Researcher: The target is an ATPase with chaperone activity from Burkholderiales.

Target sequence: MYDHNQTLVPDSFLALYTRNSRPTLERRELEARYEACEDLALHVAELCRNRQQGVDDAPEALHHCYDGLIAPPLSTPRPEAVWVVRRVAELLEWPVPGWVDSAGE

Starting minibinder: QRRYRLTPEMRRALIRGMRADPFRAFLEVYAMILKAEPTPEERREAVRALMALINYLDRNPELLRQ

Backbone model:
């Protein structure tokens, strides 16, 4: 049976589009949005590394990243912007600042 | 045929913002890339070109005066 969504979408991203235990977005679109968000997080993390930012910079740098993601012209939906910021922190091995949990509310 | 490369407009936008706020300059150009409605492969290639240009400008800051 062709029903396994293998390596494409982690639970953390799937949760963004799940309500009452059911998806709120079609699978193809969910996968496409996940891939775009992961790719963006990889590149943002690379930018931080190339600019010699370290863990002491994390709260300000991640907040700056979030503000840029949700602002025009990119206007990333807030749940995705939060996900991207968490992923950037994870890729850089930075602790996730507490404000990230509140922004996802 | 046409490989995804940064347009002159994208390059100018990056140079305009790069000195003050490289992260915001990156996001501005990223939004311009998305506005062209690229395929995922085209997007990845354009963003790699963007990152390469950022790294080049970091090594050649005199170019940010133009």
């Amino acid at each position: 049976m062709y029903d396994h969504n293998q390596t494409l979408v982690p639970d953390s991203f799937l949760a963004l589009y799940t309500r009452n235990s059911r998806p709120t977005l079609e699978r193809r679109e969910l996968e496409a949005r996940y891939e775009a968000c992961e790719d963006l997080a990889l590149h943002v993390a690379e930018l931080c590394r190339n600019r010699q930012q370290g863990v002491d910079d994390a709260p300000e740098a991640l907040h700056h990243c979030y503000d840029g993601l949700i602002a025009p012209p990119l206007s990333t939906p807030r749940p995705e912007a939060v996900w991207v910021v968490r992923r950037v922190a994870e890729l850089l091995e930075w602790p996730v600042p507490g404000w990230v949990d509140s922004a996802g509310e | 045929q046409r490989r995804y490369r940064l347009t002159p407009e994208m390059r100018r936008a990056l140079i305009r913002g790069m000195r003050a706020d490289p992260f915001r300059a990156f996001l501005e150009v990223y939004a311009m890339i998305l506005k062209a409605e690229p395929t995922p492969e085209e997007r990845r290639e354009a963003v790699r070109a963007l990152m390469a240009l950022i790294n080049y400008l970091d090594r050649n800051p005199e170019l940010l005066r133009q």

Modeller: All structures and binding outcomes here are computed predictions rather than measurements.

Researcher: Do the binder edits Tyr30Trp and Asp58Pro together enhance binding?

Modeller: No, they reduce predicted binding. Trp30 keeps tyrosine's contacts with target Leu40 and Leu74 and adds Asp39, but Pro58 gives up a salt bridge to target Arg51. Proline may also disturb helix 3, though neither edit is tested alone.

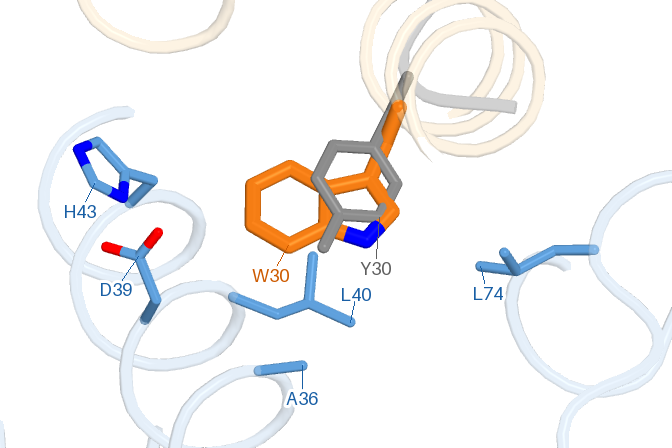
Tyr30Trp near target Asp39, Leu40 and Leu74, with the old side chain gray, the new one orange and target residues blue. Dashes in these pictures mark polar contacts in a single prediction; the text follows the consensus of the predictions, so the two can differ.

Researcher: What is the expected effect of Phe26Met with Met51Phe?

Modeller: They are expected to diminish binding greatly. Met26 trades target Leu40 for Val44, while Phe51 keeps target His43 and Glu46 but loses Leu47. Both positions stay hydrophobic, so shape probably matters on this patch.

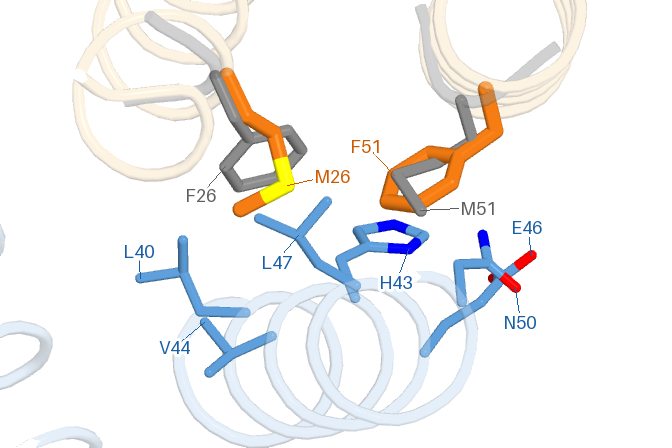
Phe26Met and Met51Phe beside target Leu40, His43, Val44, Glu46 and Leu47.

Researcher: Would Arg24Thr with Asp58Gln bind better or worse than the starting design?

Modeller: Better, by prediction, and both edits carry forward. Arg24 rested against target Gly68, whereas Thr24 only grazes target His64. Gln58 merely brushes target Asn50 and Arg51, but binder Asp21 takes over the Arg51 salt bridge, and binder Arg44 gains one to target Glu35. These new pairings may explain the gain, which cannot be assigned to either edit.

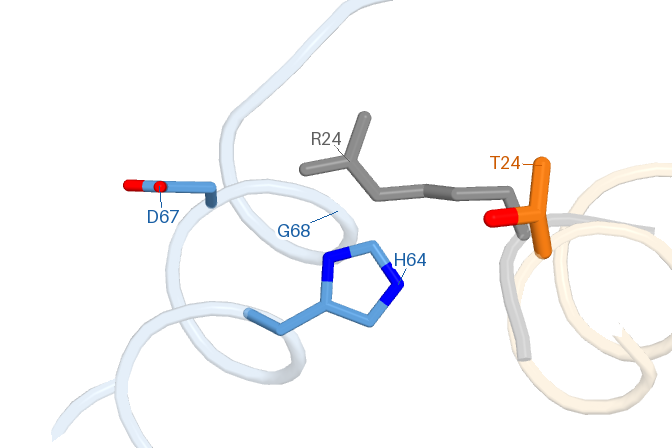
Arg24Thr near target His64, Asp67 and Gly68.

Researcher: After Arg43His, does that design bind more or less avidly?

Modeller: Far less avidly, the prediction says. Arg43, on helix 3, lies against target Ala36 and forms salt bridges to Glu35 and Asp39. Histidine, shorter and mostly neutral, hardly reaches Asp39, and binder Arg44 loses its bridge too.

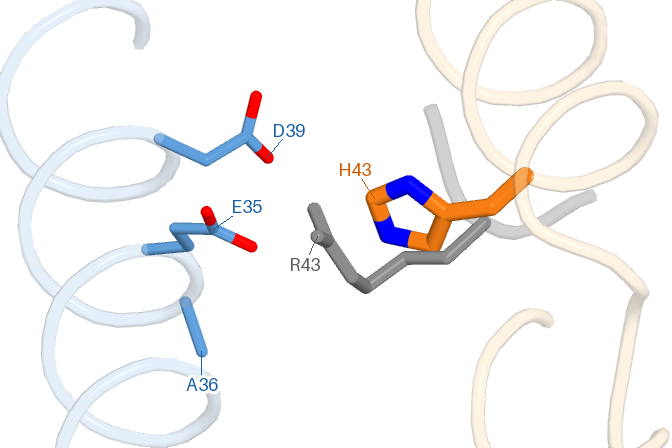
Arg43His facing target Glu35, Ala36 and Asp39.

Researcher: Arg43Tyr: good idea or bad idea for binding?

Modeller: Bad idea; predicted binding drops. Tyr43 touches target Asp39 and hydrogen-bonds to it, but the salt bridges from binder positions 43 and 44 vanish. A neutral hydrogen bond seems a poor substitute for charge at this acidic patch.

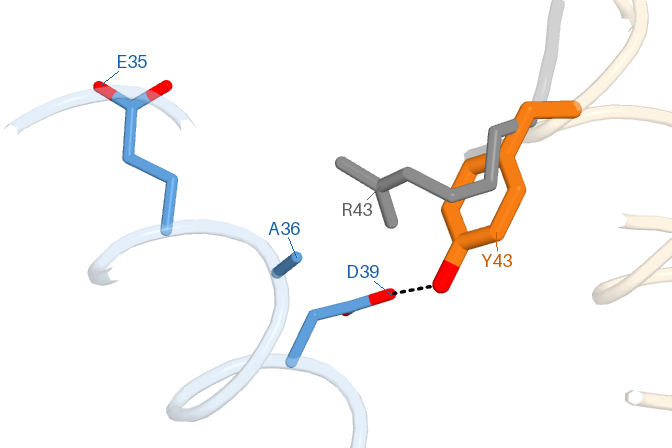
Arg43Tyr facing target Glu35, Ala36 and Asp39.

Researcher: Does Leu27Gln with Arg43Lys enhance binding?

Modeller: No, it sharply reduces modelled binding. Lys43 bridges to target Asp39 but misses Glu35, and binder Asp21 and Arg44 lose their bridges. Gln27 keeps target Gly68 and adds Leu74, placing a polar amide on a nonpolar surface. Either edit could be responsible.

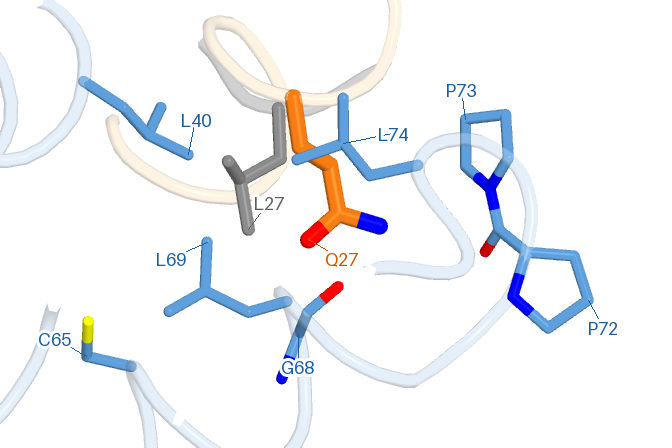
Leu27Gln near target Gly68, Leu69 and Leu74.

Researcher: What effect should I expect from Phe23Leu?

Modeller: It is expected to enhance binding, and it joins the best design so far. On helix 2, Leu23 meets the same target residues as phenylalanine: Val44, His64 and Cys65. Binder Pro22 regains target Arg51, and binder Thr24 now hydrogen-bonds to His64. The smaller side chain may let its neighbours settle closer.

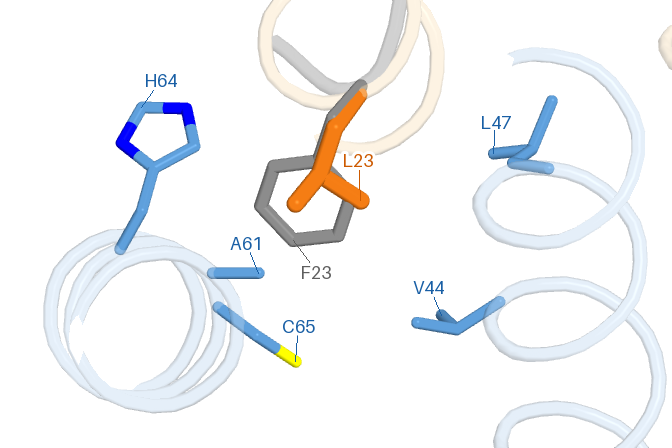
Phe23Leu among target Val44, His64 and Cys65.

Researcher: Would Leu34Phe bind better or worse than the best design so far?

Modeller: Far worse, as computed. Leu34 only skims target Leu74, and phenylalanine makes fuller contact. However, binder Asp21 loses its hydrogen bond to target His64, binder Leu27 leaves target Gly68, and binder Arg43 loses target Glu35. Accommodating the ring may shift the whole binder.

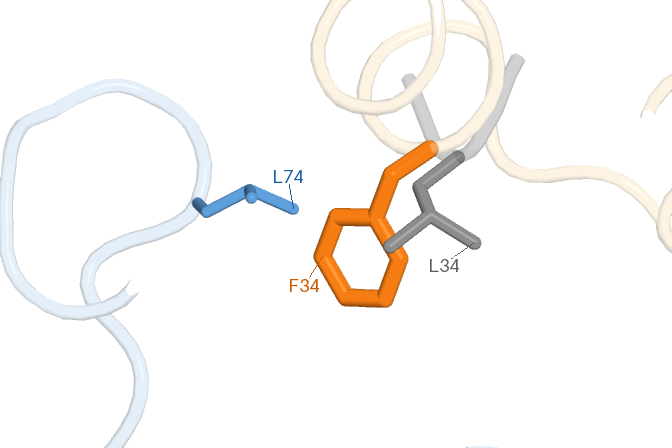
Leu34Phe beside target Leu74.

Researcher: After Asp21Ile and Leu34Tyr, is binding more or less avid?

Modeller: Much less avid in the prediction. In the loop, Ile21 touches target His64 but cannot reproduce aspartate's hydrogen bond to it or the bridge to target Arg51. Tyr34 finds no stable partner, and binder Thr24 also loses its hydrogen bond. The missing polar links plausibly contribute, although this step does not separate the edits.

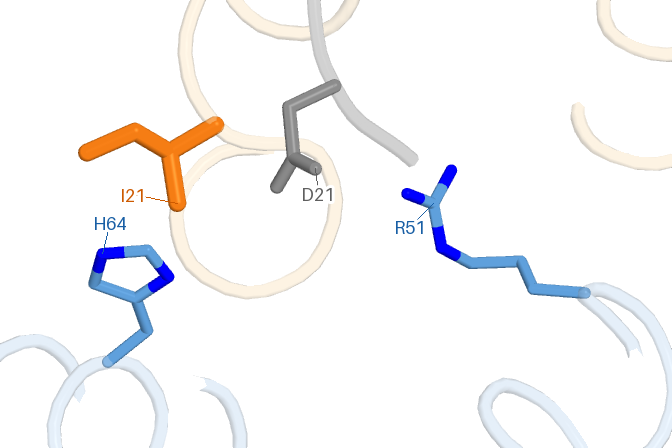
Asp21Ile near target Arg51 and His64.

Researcher: Is Leu53Phe a good or bad idea?

Modeller: Neither, really; predicted binding holds steady, and Leu53 stays. Neither side chain makes lasting contact with the target from this helix 3 position, which probably explains the indifference.

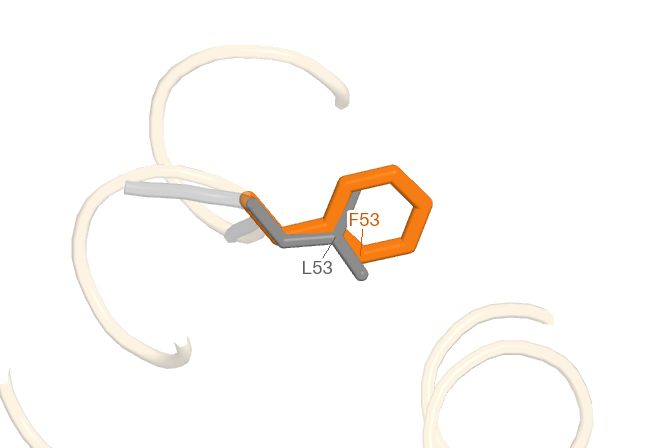
Leu53Phe, with no target residue close enough to draw.

Researcher: Does Ala31Ile enhance binding?

Modeller: No, it reduces computed binding. Both side chains sit against the target's loop at Pro73 and Leu74, but with isoleucine, binder Tyr30 loses its hold on Leu74. The branched side chain may crowd a spot where alanine fits closely.

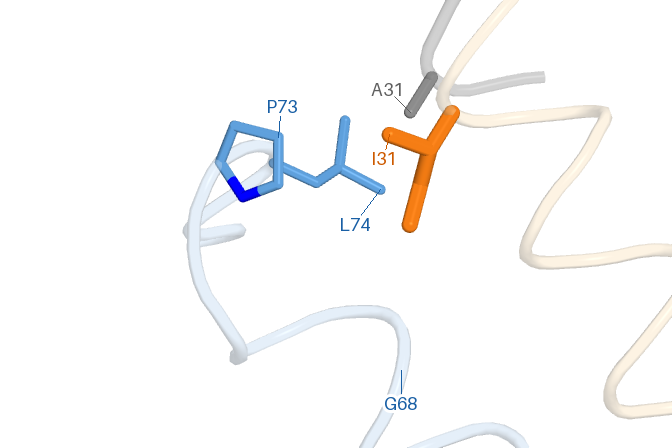
Ala31Ile beside target Gly68, Pro73 and Leu74.

Researcher: What is the expected effect of Phe26Leu with Ala31Leu?

Modeller: They are expected to diminish binding severely. Before the edits, Phe26 covers target Leu40, His43 and Leu47, and Ala31 meets target Pro73 and Leu74. Afterwards the binder cannot be placed reliably, so there are no new contacts to explain the loss.

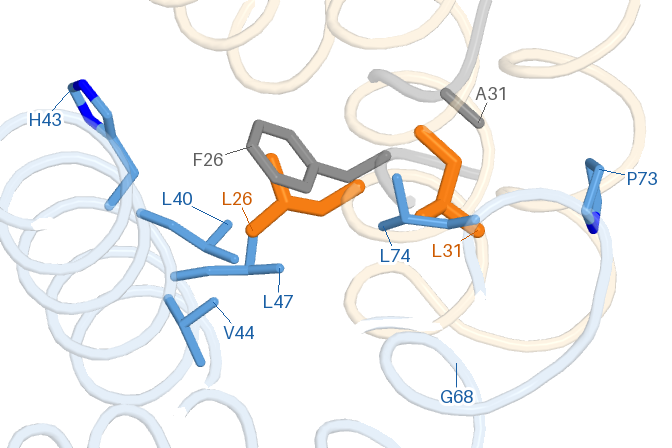
Phe26Leu and Ala31Leu with target Leu40, His43, Leu47, Pro73 and Leu74.

Researcher: Would Leu27Met bind better or worse than the best design so far?

Modeller: Worse, by prediction. Methionine exchanges leucine's contact with target Gly68 for Cys65 and Leu69, while binder Asp21 loses its hydrogen bond to target His64. The longer, flexible chain may seat helix 2 differently.

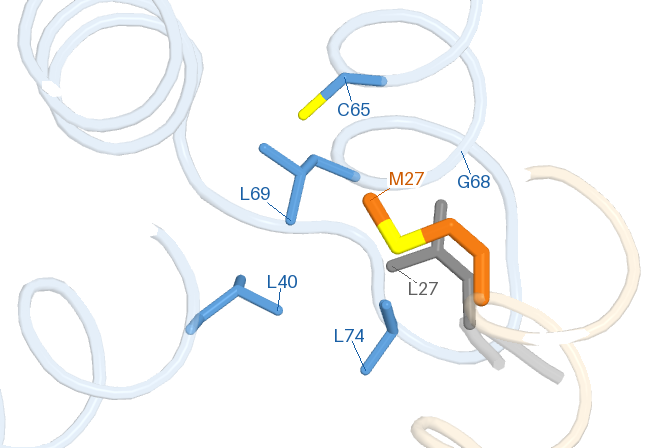
Leu27Met near target Cys65, Gly68 and Leu69.

Researcher: After Leu23Tyr, does the binder hold on more or less avidly?

Modeller: Far less avidly, as modelled. Tyr23 keeps target His64, reaches Leu47, Cys48 and Ala61, and hydrogen-bonds to Gln53. Yet it leaves target Val44 and Cys65, and binder Thr24 loses its bond to His64. Since leucine also outperforms phenylalanine, this site seems to suit a smaller nonpolar group.

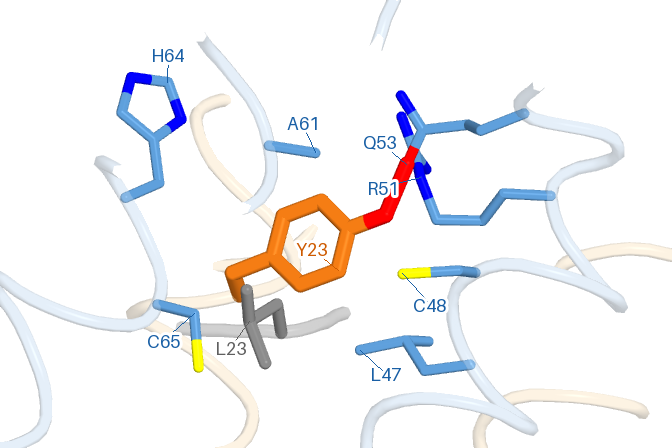
Leu23Tyr among target Leu47, Cys48, Gln53, Ala61 and His64.

Researcher: Asp21Glu with Asn55Tyr: good idea or bad?

Modeller: Neither; predicted binding is about the same, so neither edit is kept. Glu21 preserves aspartate's links to target Arg51 and His64. Tyr55 retains the hydrogen bond to target Asn50 and adds packing and a hydrogen bond with Glu46, for no evident net benefit.

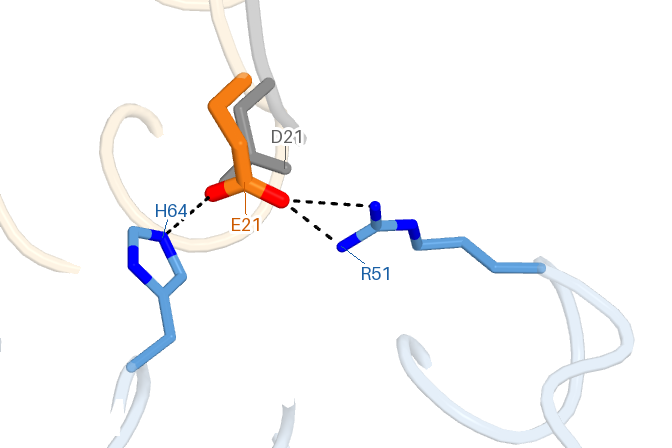
Asp21Glu near target Arg51 and His64.

Researcher: Does Gln58Trp enhance binding?

Modeller: No, it reduces predicted binding. Gln58 scarcely meets target Asn50, whereas tryptophan leans on target Arg51. Meanwhile, binder Arg43 and Arg44 both lose their bridges to target Glu35, suggesting that bulk here displaces the other end of helix 3.

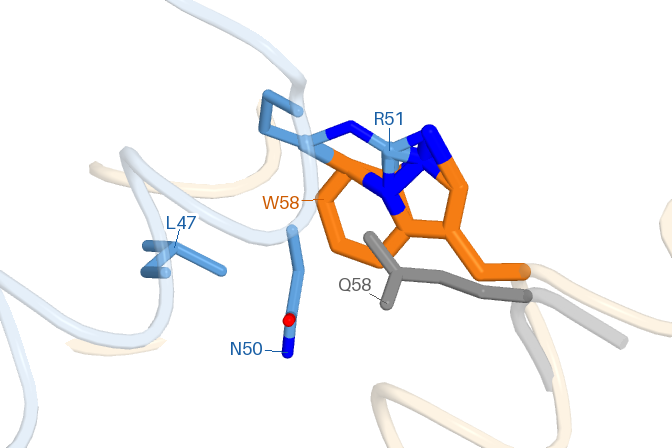
Gln58Trp beside target Leu47, Asn50 and Arg51.

Researcher: Which design is best overall?

Modeller: The one carrying Phe23Leu, Arg24Thr and Asp58Gln. It is predicted to bind far better than the start, with a confidently modelled interface.

Final sequence: QRRYRLTPEMRRALIRGMRADPLTAFLEVYAMILKAEPTPEERREAVRALMALINYLQRNPELLRQ

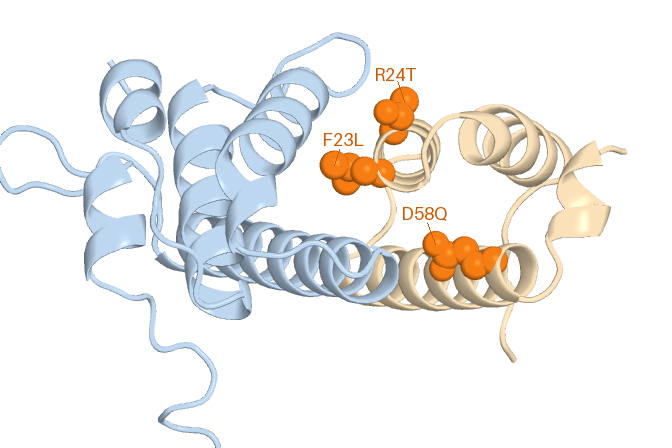
The final complex, with the target pale blue, the binder pale orange and side chains that differ from the start as orange spheres.

Researcher: What does this target want from a binder?

Modeller: The predictions favor a closely fitted hydrophobic centre. On binder helix 2, that means Leu23 against target Val44 and Cys65, aromatic Phe26 and Tyr30 around target Leu40, Leu27 over target Gly68, and small Ala31 at the target's loop. From helix 3, binder Val47, Met51 and Ile54 cover target His43 and Leu47.

Around that centre, they favor binder Arg43 and Arg44 at the acidic patch of target Glu35 and Asp39, an acidic residue at binder position 21 for target Arg51 and His64, and hydrogen-bonding side chains at binder positions 24 and 55.

They disfavor replacing binder Arg43 or Leu27 with the alternatives tried, and adding bulk at binder positions 23, 31, 34 or 58, where a larger side chain repeatedly costs contacts elsewhere.